Q: The target is a bacterial NrdH-redoxin, with this sequence: MAVHATLFTTPTCGYCRQAEEYLKRLDIPVKKRDISRDPRALEECQRRSGGSAVPVIVLKGKTIVGFDKARIDRILGIG

The starting antibody Fv is: VH: DVQLVESGGGLVQPGGSRKLSCAASGFTFSDHSMHWVRQAPEKGLEWVAYISKNGRNKYYADTVKGRFTISRDNPKNTLFLQMTSLRSEDTAMYYCARDQYTEDEPWYGLDVWGAGTTVTVSS VL: DIQLTQSPASLAVSLGQRVTISCRASESVSSDGDNYLQWYQQKPGQPPKLLIYAASNLESGVPARFSGSGSGTDFSLNIHPVEEDDIAMYFCQQEFSIPWTFGGGTKLEIK

Computed backbone of the complex, before any changes:
């Protein structure tokens, strides 16, 4: 299966933009879920992360709270 | 055998209150967010309120904000709409509707609707 | 708030003809290749019924003569061939951004 990421985000989140850009540089498709406009996205983000802070990244079934590049690299086997 | 059944409608005077209920059966109620949607006579559909699966996140249309409260009792498979300060503009058929979205089937849309209950606000 | 404008407001067609109903959003209801636009059918005296979700996916049990297309701000519901059972109101709905909104509806009648 091709690897893809879900990114929980808001329009004003600078670290979310950085996370998206990093994942795209790794050729990983990113599906964005905007928690400010979409209550279902907010509810899922809260369940996965325990909070409402963004970014929250779901990658290969694992949840990453914040733009944690080292964790992304480990999950992808590149760090 | 998936079903939603609304009740509690009727005639009420302006400024009055009314609590609508929606009984759910045939599915795992606590897996789904729920909505109230209303339709005035010979008019279109207006979304009224949303409640998350666990009942903690609630959202309202501006036309009802501060006057209506959505709630749910998951053990009893029941959705509620508490209406207060009712106005003639609130006269409508009120539908409860199931949100089809789940984390495993992540598509939006209101896939199950009740038959509705009518609230008439008249002096 | 995202406004949805449907056209036409009403139409009457002969059995077997093609009907196209338009829904235009005041701002995009699409993101990352996903369309947050649904179509509902409401027959007289009945609640609405979901026909199409995500602009183009047929809900289970909906006849294949219904189809949906579009993205961004412009969407269409197509019915071909039109049958007598299709006499109804048709509504589009966006679930891209709160508050969720419906189009004003299109009344379909058979000549």
């Amino acid at each position: 299966m091709a690897v893809h990421a879900t990114l929980f985000t808001t329009p004003t989140c600078g670290y979310c933009r950085q996370a998206e850009e990093y994942l795209k540089r790794l050729d990983i498709p990113v599906k964005k879920r905007d928690i400010s406009r979409d209550p279902r996205a907010l509810e899922e983000c809260q369940r996965r992360s325990g909070g409402s802070a963004v970014p929250v990244i779901v990658l290969k079934g694992k949840t990453i709270v914040g733009f944690d590049k080292a964790r992304i690299d480990r999950i992808l086997g590149i760090g | 055998d998936v079903q939603l059944v609304e009740s509690g409608g009727g005639l009420v005077q302006p400024g009055g209150s009314r609590k609508l209920s929606c009984a759910a059966s045939g599915f795992t109620f606590s897996d789904h967010s729920m909505h109230w949607v209303r339709q005035a006579p010979e008019k279109g559909l207006e979304w009224v309120a949303y409640i998350s699966k666990n009942g903690r996140n609630k959202y309202y249309a501006d036309t009802v904000k501060g006057r209506f409260t959505i709630s749910r009792d998951n053990p009893k498979n029941t959705l509620f709409l508490q209406m207060t300060s009712l106005r003639s503009e609130d006269t409508a058929m009120y539908y409860c509707a199931r949100d089809q979205y789940t984390e495993d089937e992540p598509w939006y849309g209101l896939d199950v609707w009740g038959a509705g209950t009518t609230v008439t606000v008249s002096s | 708030d995202i406004q949805l404008t449907q056209s036409p407001a009403s139409l009457a067609v002969s059995l077997g003809q093609r009907v196209t109903i338009s829904c235009r959003a005041s701002e995009s209801v699409s993101s990352d290749g996903d369309n947050y636009l649904q179509w509902y059918q409401q027959k007289p005296g009945q609640p609405p019924k979901l026909l199409i979700y995500a602009a183009s996916n047929l809900e289970s049990g909906v006849p294949a003569r219904f189809s949906g297309s579009g993205s961004g701000t412009d969407f269409s519901l197509n019915i071909h061939p039109v049958e007598e059972d299709d006499i109804a109101m048709y509504f589009c709905q966006q679930e891209f951004s709160i508050p969720w909104t419906f189009g004003g509806g299109t009344k379909l009648e058979i000549k």

Where do they meet?

A: Mainly on a helical stretch of the target presenting P39, R40, L42, E43, E44, Q46, R47 and R48, with loop residues R37 and D38 and strand residues K31 and R33 alongside. Binder residues carry HC or LC for heavy or light chain, unprefixed residues are the target's, and numbering is sequential along each chain. All structures and binding effects here are predictions, not experimental measurements.

Q: What happens with HC Y108D in CDR-H3 and LC I98V in CDR-L3?

A: Predicted affinity decreases sharply, and the mutant has no reliable pose. HC Y108 hydrogen-bonds to R33 and D38 and rests against D38 and R40, while LC I98 touches R37 and P39. Aspartate would remove the ring and put negative charge near D38, a plausible cause. The start remains the running best.

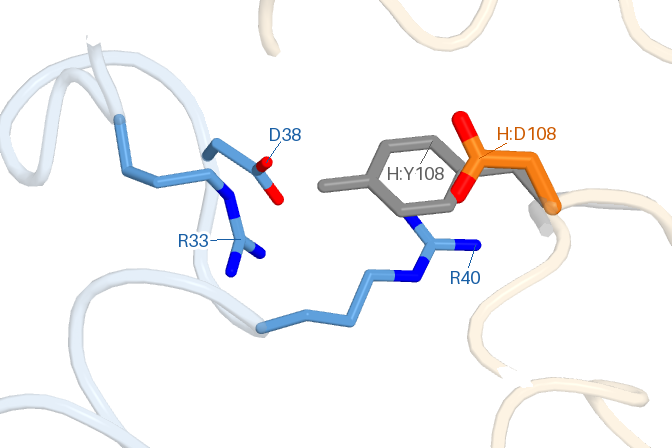
HC Y108D overlaid on the earlier pose near R33, D38 and R40, with old side chain gray, new orange and target residues blue. Throughout, dashed lines are the polar contacts of just the one model drawn; only those that persist from model to model count as bonds in the text.

Q: And HC Y50G in CDR-H2, HC D99E and HC E103L in CDR-H3, and LC I98L?

A: Predicted affinity decreases greatly, with no dependable pose. The swaps remove the HC Y50 ring from P39, lengthen the acid paired with R40, remove the acid paired with R47 and reshape another P39 contact. Their effects cannot be separated.

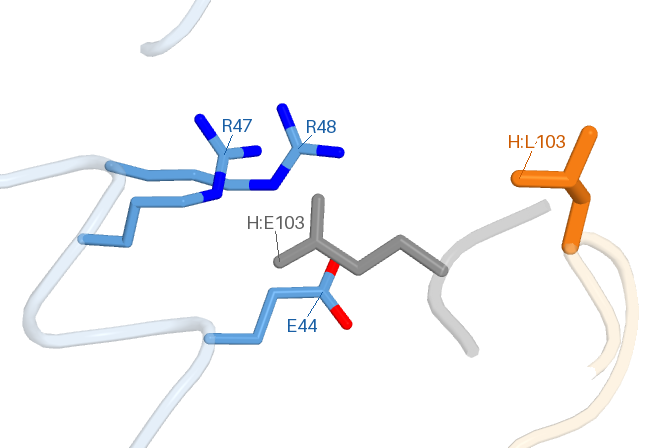
HC E103L overlaid on the earlier pose near E44, R47 and R48.

Q: What about LC F96Y with LC I98V, both in CDR-L3?

A: Predicted affinity increases, making this the running best. LC Y96 still lies against R37, though without the earlier backbone hydrogen bond, and LC V98 keeps its backbone bond to R37 and contact with P39. These contacts do not explain the gain, but valine here is evidently tolerated, pointing to HC Y108D in the first mutant.

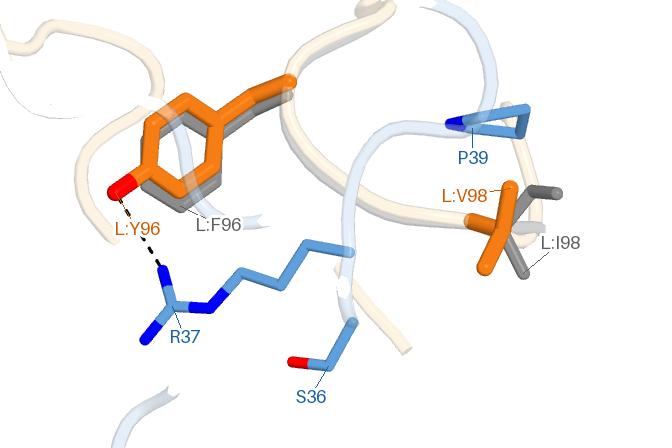
LC I98V and LC F96Y beside S36, R37 and P39.

Q: In the same loop, LC S97L with LC W100L?

A: There is a large decrease in predicted affinity, and no trustworthy pose. LC S97 sits against R37 and LC W100 against P39. The leucines add bulk at the first spot and remove a flat ring at the second, which may spoil the fit.

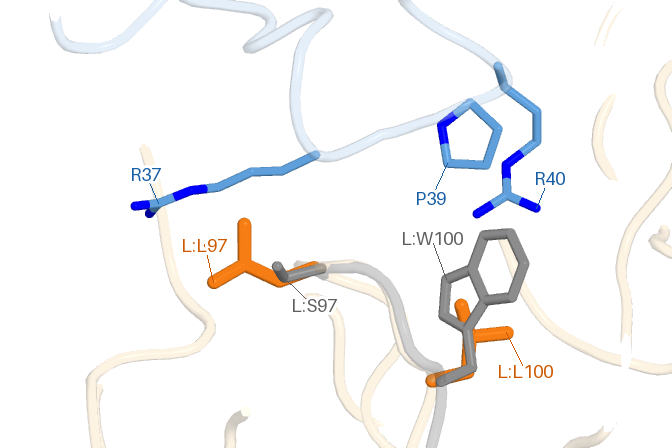
LC W100L and LC S97L beside R37, P39 and R40.

Q: Suppose HC K53T in CDR-H2, LC D32E in CDR-L1, LC S97K and LC W100L?

A: Predicted affinity is essentially unchanged, so the running best stays. HC K53 only grazes E43, whereas threonine hydrogen-bonds to it through backbone and side chain. LC K97 still touches R37, but LC E32 loses a backbone bond from K32, LC L100 leaves P39, and HC Y108 loses its bond to R33. Gains and losses may cancel.

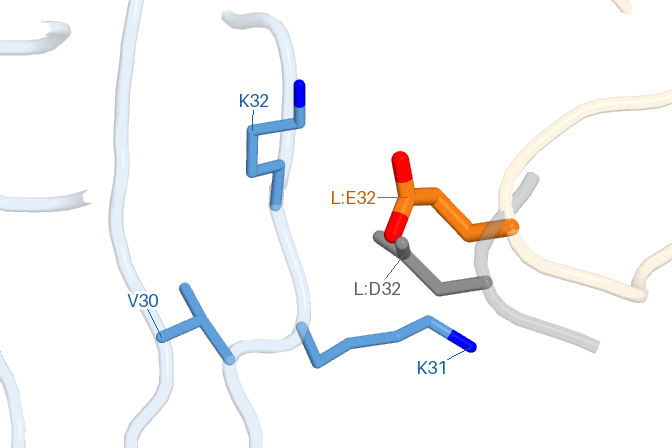
LC D32E beside V30, K31 and K32.

Q: How does HC S52D with HC K53T fare?

A: Predicted affinity increases, and both swaps join the running best. HC T53 again bonds to E43 and nestles against it. HC D52 keeps serine's contact with E43 but brings like charges together, so threonine seems the likelier contributor.

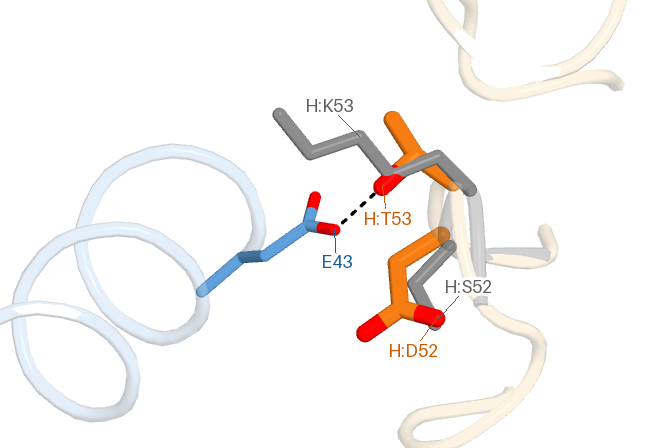
HC K53T and HC S52D beside E43.

Q: Then HC N54S in CDR-H2, LC S31E in CDR-L1, LC S97T and LC W100Y?

A: This mutant increases predicted affinity and becomes the running best. HC S54 turns a glancing contact with E43 into a backbone hydrogen bond, and LC E31 forms a salt bridge with R37, which serine only brushed. LC Y100 keeps a ring on P39 and adds a hydrogen bond to R40, while LC T97 stays against R37. Together these apparently outweigh the backbone bonds lost by LC D32 and LC V98.

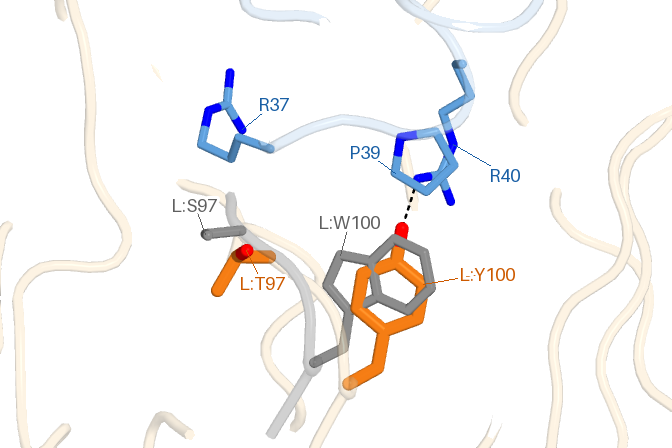
LC W100Y and LC S97T beside R37, P39 and R40.

Q: What of HC D52S, with HC Q100L and HC D104E in CDR-H3?

A: Predicted affinity increases, and all three enter the running best. The restored serine hydrogen-bonds to E43 where aspartate placed a like charge. HC S54 and HC N57 gain bonds to E43 and HC R56 a salt bridge, although HC T53 and LC V98 give up some contact. Relieved repulsion is a reasonable inference, but the CDR-H3 swaps, which make no lasting target contact, could act indirectly.

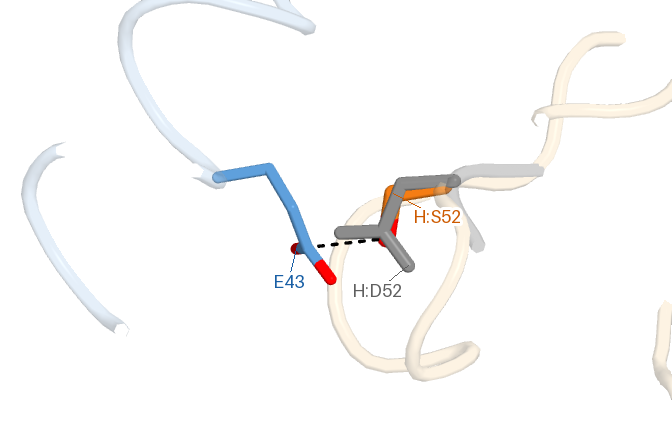
HC D52S beside E43.

Q: And HC S52K, HC S54F and HC R56Y, with LC Y36F in CDR-L1?

A: Predicted affinity decreases steeply, leaving no credible pose. The heavy-chain swaps replace two small hydroxyl donors and an arginine around E43 with bulky side chains, probably crowding the site despite lysine's favorable charge. LC Y36 only skims R37.

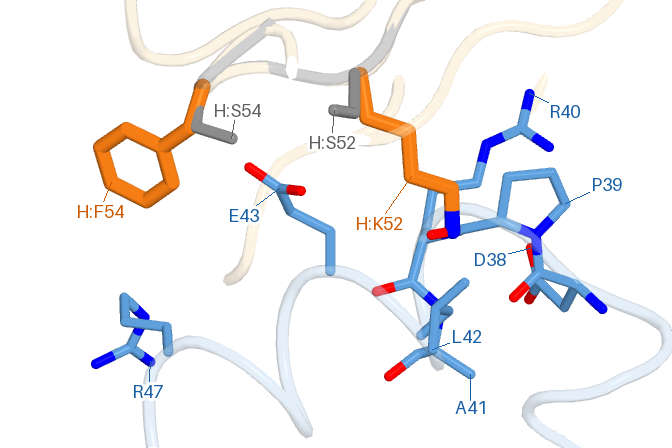
HC S52K and HC S54F overlaid on the earlier pose near P39, R40, L42, E43 and R47.

Q: What follows from HC T53Y, HC S54H and HC Y108H?

A: A large decrease in predicted affinity, with a shifted pose. HC Y53 leans on E43 and R47 instead of hydrogen-bonding, HC H54 turns from E43 to Q46, and HC H108 leaves D38 and bonds to R40. E43 finds new partners in HC S33 and HC Y50 but loses its bonds to HC S52 and HC R56, seemingly a poor trade.

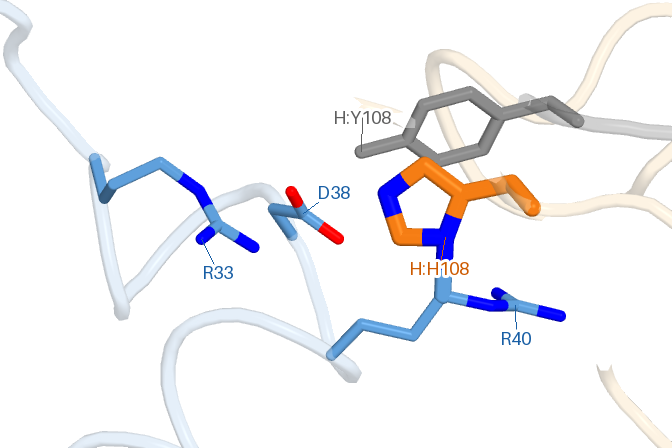
HC Y108H beside R33, D38 and R40.

Q: How about HC Y101M in CDR-H3, with LC Y36K, LC Y96E and LC Y100F?

A: Predicted affinity decreases heavily. Without their hydroxyls, HC M101 loses the hydrogen bond to R33 and LC F100 the one to R40. LC K36 makes no lasting contact, and HC Y108 lets go of D38 and R40. New salt bridges to R37 from LC E96 and LC E27 apparently cannot compensate.

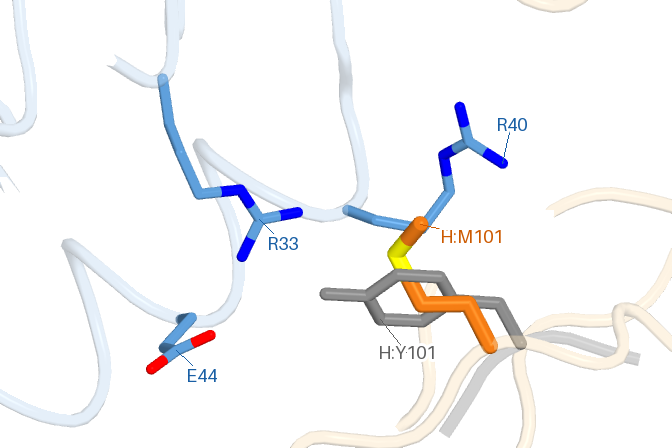
HC Y101M beside R33, R40 and E44.

Q: And HC Y59A in CDR-H2, HC D99N, HC Y101F and LC T97N?

A: The pose moves and predicted affinity decreases greatly. HC A59 no longer reaches P39, neutral HC N99 forfeits the salt bridge to R40, and HC F101 loses both R33 and R40. LC N97 settles against R37, but the HC E103 bridge to R47 disappears. Several anchors go at once, so none can be singled out.

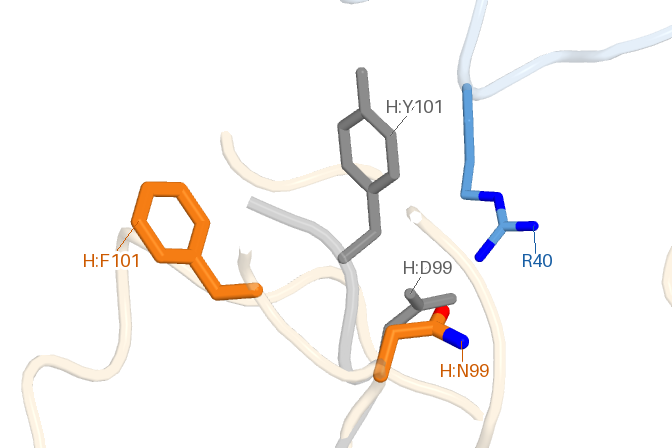
HC Y101F and HC D99N near R40, with the old binder overlaid on the new pose.

Q: What do LC D34V and LC Y36L in CDR-L1 do alongside LC Y96F?

A: Predicted affinity decreases. LC V34 cannot keep aspartate's salt bridge to K31, the likeliest cost. LC L36 still only brushes R37, and LC F96 preserves the packing and backbone bond that tyrosine makes with R37 in the running best.

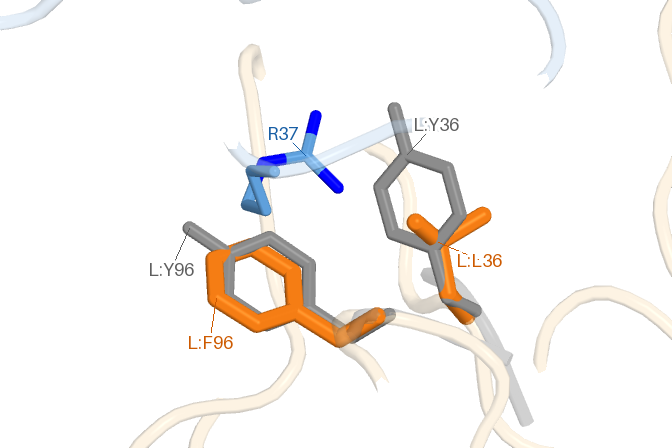
LC Y96F and LC Y36L beside R37.

Q: And HC P106E and HC W107Y in CDR-H3, with LC Y96F and LC Y100F?

A: Predicted affinity decreases by a wide margin. LC F100 lies against P39 and R40 but cannot hydrogen-bond, while LC F96 keeps its R37 contacts. Neither heavy-chain position steadily touches the target, though the swaps may reshape the loop, since HC Y108 stops packing against D38. New backbone bonds involving R37 and R40 bring no rescue.

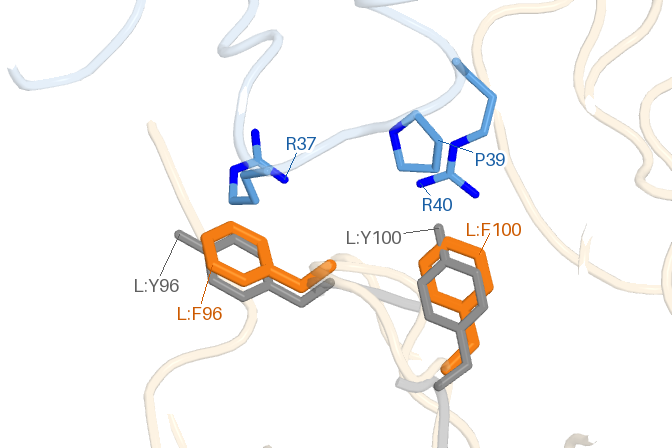
LC Y96F and LC Y100F beside R37, P39 and R40.

Q: What about HC Y50W with HC D99Y?

A: Predicted affinity decreases sharply, and no pose is convincing. Tryptophan enlarges the ring facing P39, and tyrosine replaces the acid paired with R40. Crowding and lost charge pairing are both plausible.

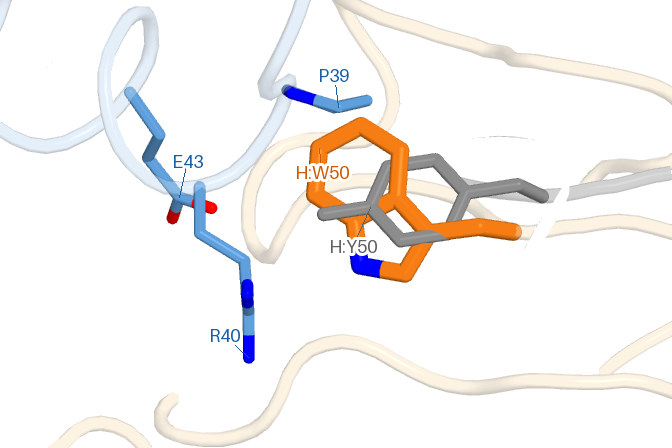
HC Y50W beside P39, R40 and E43.

Q: And HC S54D with LC D34G?

A: These decrease predicted affinity. HC D54 keeps its backbone bond to E43 but replaces a donor with a like charge. HC S52, HC R56 and HC N57 lose their bonds to E43, although HC T53 draws closer. Glycine also removes the K31 salt bridge, so both swaps may contribute.

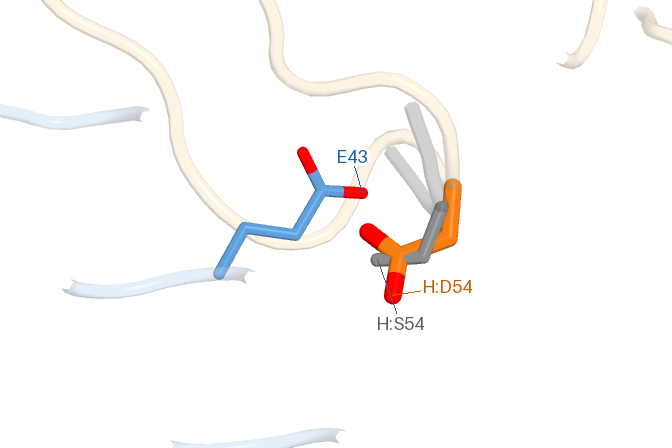
HC S54D beside E43.

Q: How does HC R56Y with HC D99Y turn out?

A: Predicted affinity decreases greatly, without a reliable pose. Neutral rings replace the charged partners of both E43 and R40, and HC R56 also supplied contact with Q46. Losing two salt bridges probably unseats the binder.

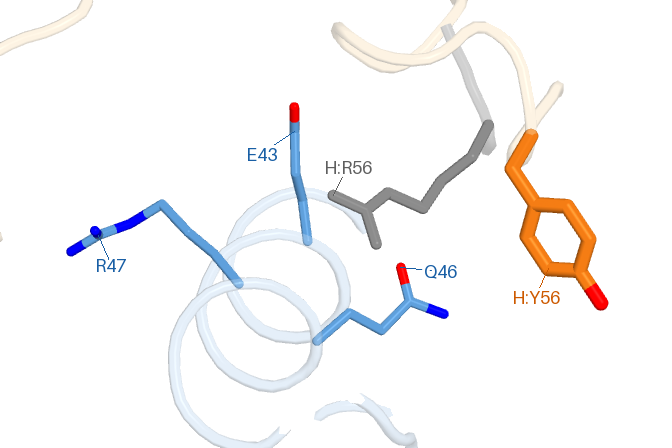
HC R56Y beside E43, Q46 and R47.

Q: And LC Y96F with LC Y100W?

A: Restoring these starting residues brings a large decrease in predicted affinity. LC F96 keeps its R37 contacts, while LC W100 rests on P39 without tyrosine's hydrogen bond to R40. The earlier mutant with LC Y96F that kept LC Y100 lost less, suggesting that this bond matters, though neither swap is isolated.

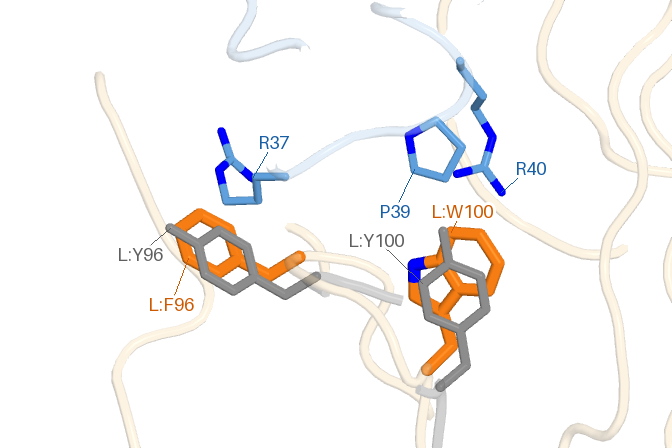
LC Y100W and LC Y96F beside R37, P39 and R40.

Q: Which design comes out best overall?

A: The running best reached with HC D52S, HC Q100L and HC D104E. Its predicted affinity is far above the start's, and its modelled interface is confident. It carries HC K53T, N54S, Q100L and D104E, plus LC S31E, F96Y, S97T, I98V and W100Y.

Its sequence is: VH: DVQLVESGGGLVQPGGSRKLSCAASGFTFSDHSMHWVRQAPEKGLEWVAYISTSGRNKYYADTVKGRFTISRDNPKNTLFLQMTSLRSEDTAMYYCARDLYTEEEPWYGLDVWGAGTTVTVSS VL: DIQLTQSPASLAVSLGQRVTISCRASESVSEDGDNYLQWYQQKPGQPPKLLIYAASNLESGVPARFSGSGSGTDFSLNIHPVEEDDIAMYFCQQEYTVPYTFGGGTKLEIK

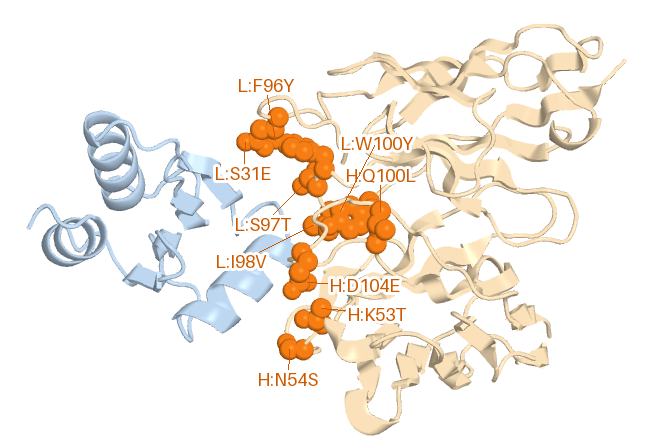
The final complex, with target pale blue, binder pale orange and side chains that differ from the start as orange spheres.

Q: What does this target want from a binder?

A: The predictions favor surrounding E43 with small hydrogen-bond donors, namely HC S52, HC T53, HC S54 and HC N57, backed by the positive HC R56. They favor acids opposite the target's basic residues: HC D99 and LC E95 for R40, HC E103 for R47, LC E31 for R37 and LC D34 for K31.

Tyrosines supply much of the rest. HC Y50 and HC Y59 cover P39, LC Y96 lies against R37, and HC Y101, HC Y108 and LC Y100 hydrogen-bond to R33, D38 and R40 respectively.

Although the swaps come in groups, the predictions lean against acids or bulky rings beside E43, replacing those hydrogen-bonding tyrosines, and giving up the salt bridges to R40, E43 or K31.